# Reading a minibinder's interface with a Marinomonas STAS domain protein

The target is a STAS domain-containing protein from Marinomonas, and the sequence here may be just one domain of it. The site is mostly helical, with aromatic and other nonpolar side chains interspersed with polar ones.

Target sequence: MSYVEIYDDLIKVKLFGVVNRFDDYTLEFLSDMKVSKIEFDFKNAETIDSYFVGLFFMLYTKGTISFDFYRVNNYCRDVLDMACVYQLVNY

The binder is a 71-residue minibinder that meets this site with two helices.

Starting sequence: QFEELKEEERRLMDAFRRAAAARRALASSGSSSSAVSELAELIYRLYQALMENFDKLLEMLEERRRRRALA

Co-folded model of the target and the binder:
Amino acid sequence: MSYVEIYDDLIKVKLFGVVNRFDDYTLEFLSDMKVSKIEFDFKNAETIDSYFVGLFFMLYTKGTISFDFYRVNNYCRDVLDMACVYQLVNY
Amino acid sequence: QFEELKEEERRLMDAFRRAAAARRALASSGSSSSAVSELAELIYRLYQALMENFDKLLEMLEERRRRRALA
Repeated sequence: MSYVEIYDDLIKVKLFGVVNRFDDYTLEFLSDMKVSKIEFDFKNAETIDSYFVGLFFMLYTKGTISFDFYRVNNYCRDVLDMACVYQLVNY
Repeated sequence: QFEELKEEERRLMDAFRRAAAARRALASSGSSSSAVSELAELIYRLYQALMENFDKLLEMLEERRRRRALA
């Protein structure tokens, strides 16, 4: 599941536990928001899957958003590495 | 098999990034809407290919984790 904090031009997303389409309904709304930066904090995340990866790719295609990933655990890092997500994140 | 899928995902991602960058460049220069639309279609096809191939990779990663948990 996820918790979202909305600021003027920034969204902070905190991921908790299992992040998939059945246990998270909040991430879907990110595609409708007009912001220039999204921060993903994985501190309390356990797993991610195609739901998160697919959402991230779609957000990336907007071309107007920069992304930061914080405190990524080993499993989530393996998933993000397989998806080549770090090629899309400039940090 | 796993390594081949990873290399395919990387090739698809390289193409995906290039198409996205090209669309951004065309949009900023005021290029024609048909060129932008063609890139949007290409980006969508690359997205679908990326996700299709990634689902195979994820299944293999999940299988490896289950095997280690049972060992």

Every structure and outcome here comes from computational prediction, not from an experiment. Each step alters the working design, the best one so far. Changes arrive together, so an outcome belongs to the whole set.

## Around target M82 and Q87

Step 1 changes D to N at position 14 and L to W at position 61. Our calculations indicate that the pair favors complex formation. Binder position 14 grazes target Q87 before and after. On helix 2, L61 rests against target Y75 and M82, while W61 also reaches D78 and V79. The broad indole ring plausibly covers more of this patch, although some contacts fade elsewhere, including binder R23's hydrogen bond to the target T61 backbone. Both changes enter the working design.

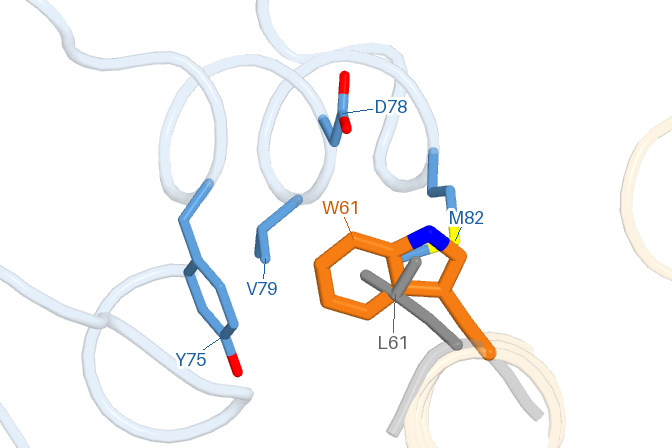
L to W at position 61 beside target Y75, D78, V79 and M82, with the old side chain gray, the new one orange and target residues blue. In every panel, a dashed line is a polar contact in that particular model; a bond that most other predictions lack is treated as absent in the text.

Step 2 changes R to A at position 10 and R to E at position 17. Predicted binding is on par with that of the working design. Binder R10 only brushes target C84 and Q87, so alanine has little to lose. E17 stops packing against target Q87 but, like arginine, hydrogen-bonds to it and lies against L88. A glutamine amide can both donate and accept hydrogen bonds, which may explain why either charge is tolerated. Neither change is kept.

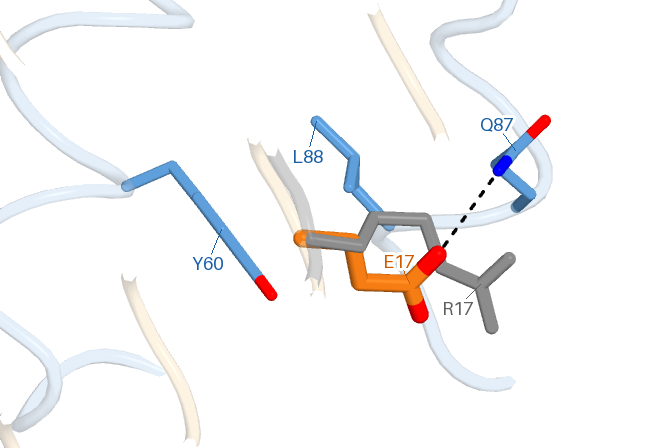
R to E at position 17, with target Y60, Q87 and L88.

## Across the face from target F57 to Y75

Step 3 changes E to N at position 9 and F to Y at position 16. Our model suggests that this greatly hinders recognition of the target. Binder E9 skims target M82, A83 and C84, whereas N9 hydrogen-bonds to the M82 backbone. Y16 keeps phenylalanine's contacts with target Y60 and T61, adding L88 and a hydrogen bond to the F57 backbone. Binder Y47 loses target M58, but the contacts hardly explain so large a drop. Both changes are discarded.

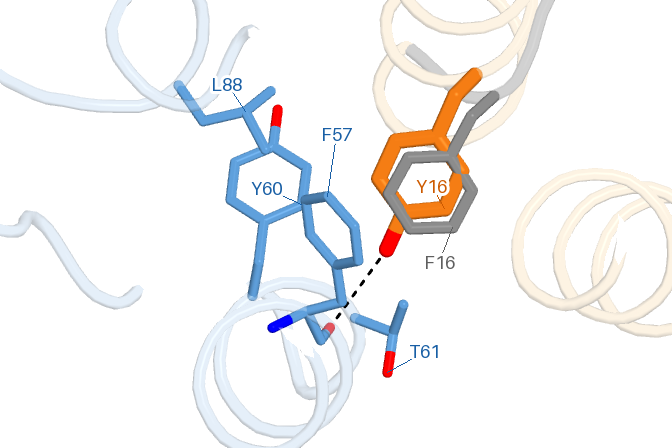
F to Y at position 16, with target F57, Y60, T61 and L88.

Step 4 changes L to E at position 57 and E to P at position 62. Carrying these, the binder is predicted to bind far worse than the working design. Beforehand, binder L57 lightly touches target M82 and E62 hydrogen-bonds to target Y75. The variant cannot be placed reliably, so its contacts are unknown. Proline may disrupt helix 2, and a carboxylate may suit the nearby methionine poorly. The working design stands.

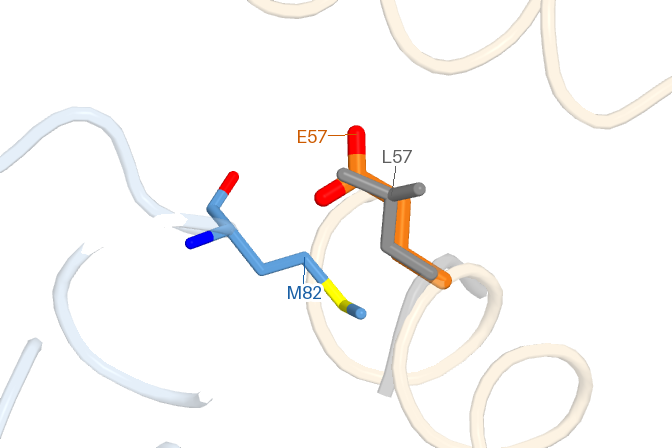
L to E at position 57, with target M82.

Step 5 changes E to K at position 9, F to Y at position 16 and R to A at position 24. Swapped into the working design, these severely impair modelled binding. Binder K9 now packs against target M82 and C84 and hydrogen-bonds to the M82 backbone. Y16 again bonds to the target F57 backbone, but leaves T61. A24 gives up target G63, while binder F2 and L50 lose their packing. Burying a tyrosine hydroxyl may cost more than its bond repays, though both tyrosine variants also replace E9. Nothing is carried forward.

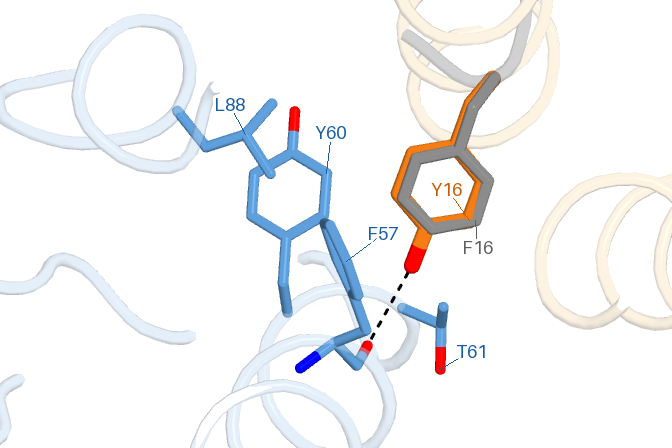
F to Y at position 16, shown against target F57, Y60, T61 and L88.

## The middle of helix 2

Step 6 changes Y to G at position 47 and F to D at position 54. Our calculations indicate that these strongly disfavor complex formation. Binder Y47 covers target G54, F57 and M58, where glycine leaves only glancing contact. Binder F54 spans target S50, V53, M82 and A83, of which aspartate retains only A83. Binder M51 and L58 also lose contacts. Removing both rings probably hollows out the interface while putting a charge on a largely nonpolar surface. The pair is dropped.

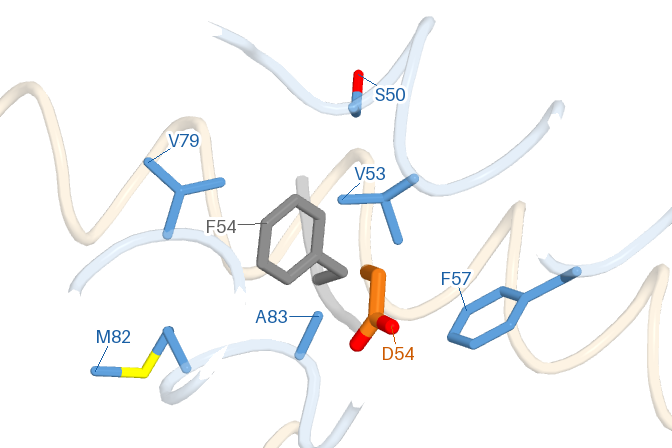
F to D at position 54, with target S50, V53, F57, V79, M82 and A83.

Step 7 changes Y to F at position 47 and L to M at position 50. Computed binding is weaker than that of the working design. Binder F47 still covers target G54, F57 and M58, and M50 meets target F57 as leucine does, so these contacts leave the loss unexplained. The missing hydroxyl or methionine's greater flexibility could matter. The binder keeps Y47 and L50.

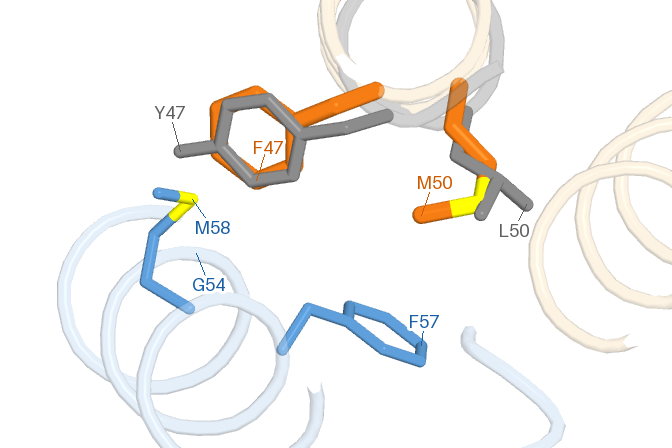
Y to F at position 47 and L to M at position 50, with target G54, F57 and M58.

## Near target Y60, T61 and G63

Step 8 changes R to Q at position 24, S to A at position 31 and I to V at position 43. Our model suggests that the set enhances recognition of the target. Binder position 24 still meets target G63, position 43 still meets target T61, and loop position 31 has no lasting contact either way. Farther off, binder E9 settles against target A83 and R10 against C84. A small adjustment in how helix 1 sits might account for the gain. All three changes join the working design.

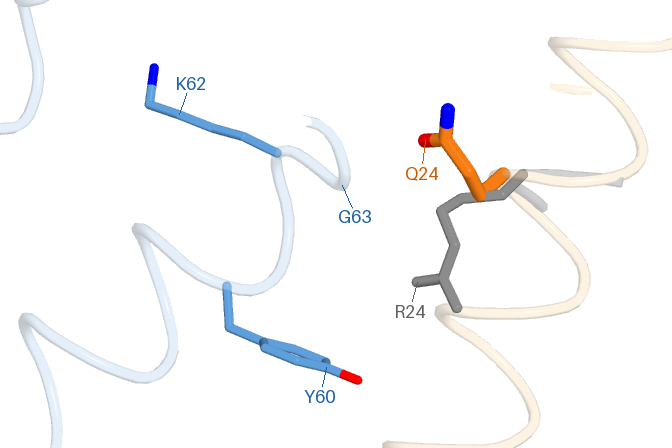
R to Q at position 24, with target Y60, K62 and G63.

Step 9 changes M to L at position 13 and R to V at position 17. With these, the binder is expected to bind worse than the working design. Binder M13 reaches target F57, C84, Q87 and L88, but leucine reaches only F57 and C84. V17 rests on target Y60 and L88 without arginine's hold on Q87. The shorter, branched side chains seem to leave Q87 poorly covered. Neither is adopted.

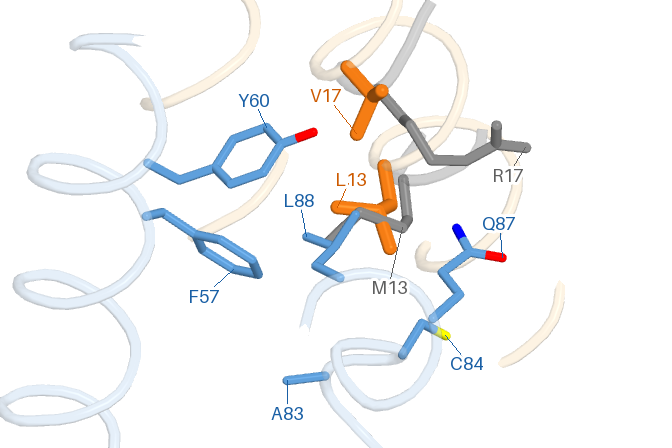
M to L at position 13 and R to V at position 17, with target F57, Y60, C84, Q87 and L88.

Step 10 changes F to V at position 16, M to L at position 51 and E to Q at position 62. Placed in the working design, they sharply impair predicted binding. Binder F16 lies against target Y60 and T61, while valine merely grazes T61. M51 stretches over target S50, V53, G54 and F57, while leucine keeps only G54. Q62 loses the hydrogen bond to target Y75. Thinner packing on both helices is a likely cause, and the changes are set aside.

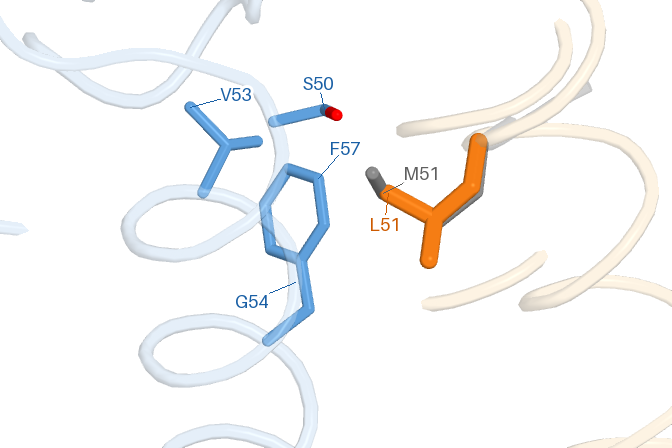
M to L at position 51, with target S50, V53, G54 and F57.

Step 11 changes M to Q at position 13 and F to E at position 16. Next to the working design, this variant is predicted to bind far worse. No trustworthy arrangement of the complex emerges. Binder M13 and F16 together cover a patch including target F57, Y60 and L88, and polar replacements would presumably pay heavily to shed water there. The working design is unchanged.

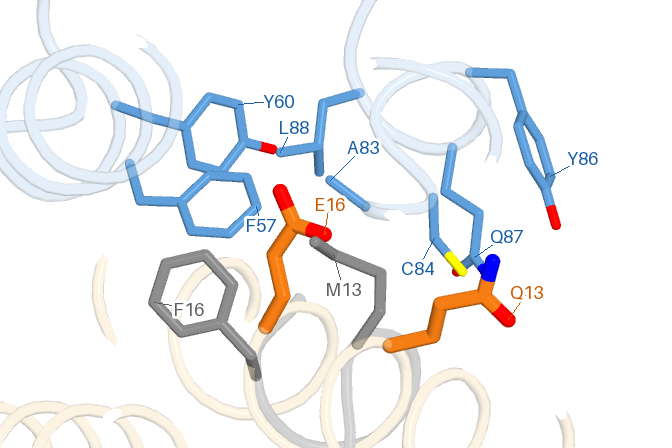
M to Q at position 13 and F to E at position 16, overlaid on the working design's pose, with target F57, Y60, C84, Q87 and L88.

Step 12 changes F to N at position 16 and R to Q at position 65. Our calculations indicate that the pair heavily disfavors complex formation. Again the binder's placement is uncertain. Asparagine removes the ring facing target Y60 and T61, and glutamine shortens the side chain lying against target Y75. The earlier replacements of F16 point toward that position, though none isolates it. Neither change is retained.

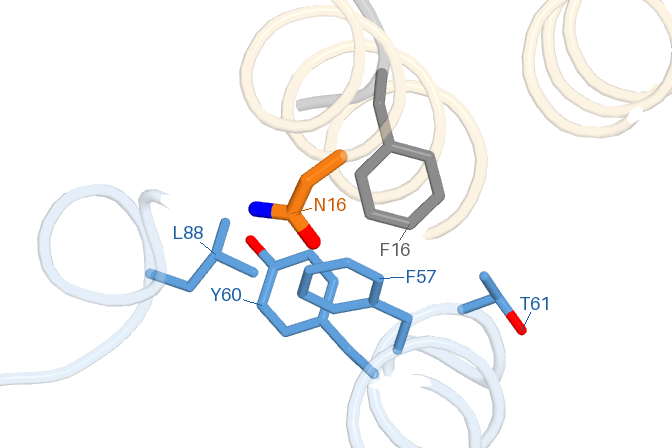
F to N at position 16, overlaid on the working design's pose, with target F57, Y60, T61 and L88.

## Along both helices

Step 13 changes Q to F at position 24 and L to F at position 57. Modelled binding is about level with that of the working design. The new rings meet the same partners as before, target G63 and M82 respectively. Binder L58 gains target M82 as F2 loses it, and E9 slips off target A83. The added bulk appears only to redistribute packing, and the working design stays.

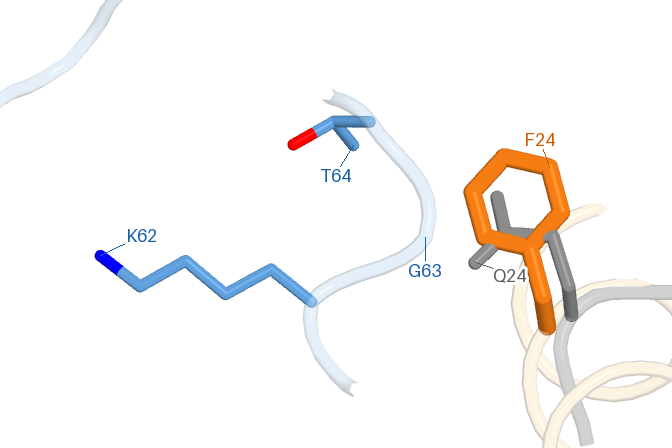
Q to F at position 24, with target K62, G63 and T64.

Step 14 changes E to D at position 9, Y to W at position 47 and R to W at position 65. Our model suggests that these greatly hinder recognition. The shorter D9 no longer packs against target A83. W47 hydrogen-bonds to the target G54 backbone but loses F57, while W65 keeps arginine's contact with target Y75. Binder F2, R10 and M13 also shed contacts, so helix 1 may sit less well. All three changes are dropped.

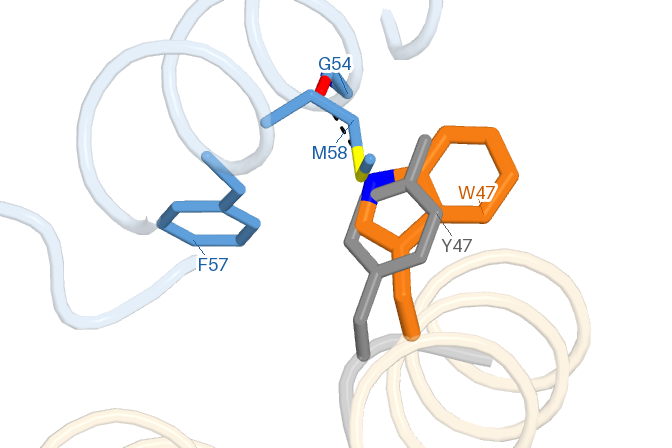
Y to W at position 47, with target G54, F57 and M58.

Step 15 changes F to Y at position 2 and R to N at position 17. Carrying both, the binder is expected to bind far worse than the working design. Y2 only skims target M82, where phenylalanine packs. N17 scarcely reaches target Q87 and L88, losing arginine's packing and hydrogen bond. Helix 1 probably loosens at both places, and neither change is kept.

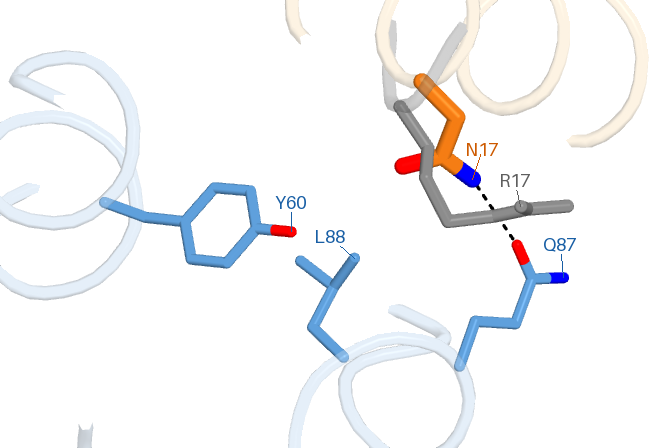
R to N at position 17, with target Y60, Q87 and L88.

Step 16 changes N to H at position 14, L to M at position 58 and E to L at position 62. Swapped into the working design, they leave predicted binding about the same. Position 14 still grazes target Q87. Binder M58 keeps target D49 and adds V79, while L62 cannot hydrogen-bond to target Y75. Binder R17's bond to target Q87 also disappears. New packing may offset these losses, or the bonds may contribute little. The working design stands.

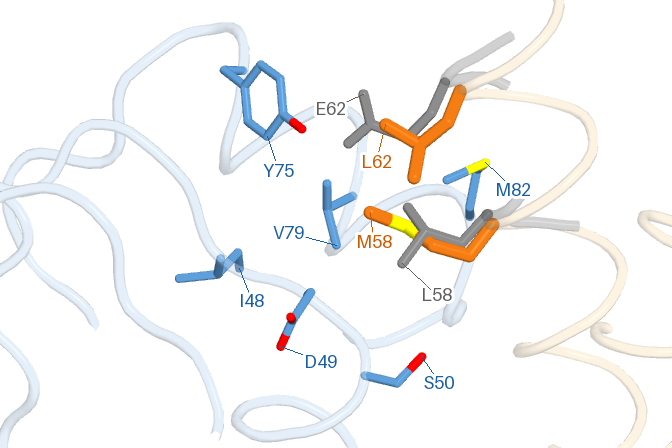
L to M at position 58 and E to L at position 62, with target D49, Y75, V79 and M82.

## The whole interface

The best design comes from step 8 and is predicted to bind far better than the start. It carries D to N at position 14, R to Q at position 24, S to A at position 31, I to V at position 43 and L to W at position 61.

Final sequence: QFEELKEEERRLMNAFRRAAAARQALASSGASSSAVSELAELVYRLYQALMENFDKLLEMWEERRRRRALA

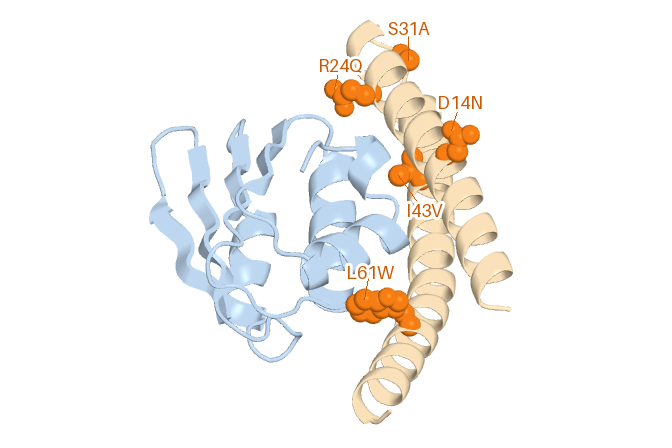
The final complex, with the target pale blue, the binder pale orange and side chains that differ from the start as orange spheres.

Since no change is tested alone, preferences at individual positions remain inferences. The predictions favor a closely fitted, mostly nonpolar core. On binder helix 1, that means a long, unbranched M13 between target F57 and L88, and F16 against target Y60 and T61. On helix 2, it means Y47, L50 and M51 around target F57, an aromatic F54 between target V53 and M82, and a broad W61 over target Y75, V79 and M82.

Around that core, they favor keeping binder F2 and E9, plus a polar side chain at position 17 long enough to reach target Q87. Binder positions 10, 14, 24, 57, 58 and 62 accept some substitutions. The predictions argue against shrinking core side chains or making them polar, against proline within helix 2, and against assuming that a similar side chain or an extra hydrogen bond can stand in for the existing fit.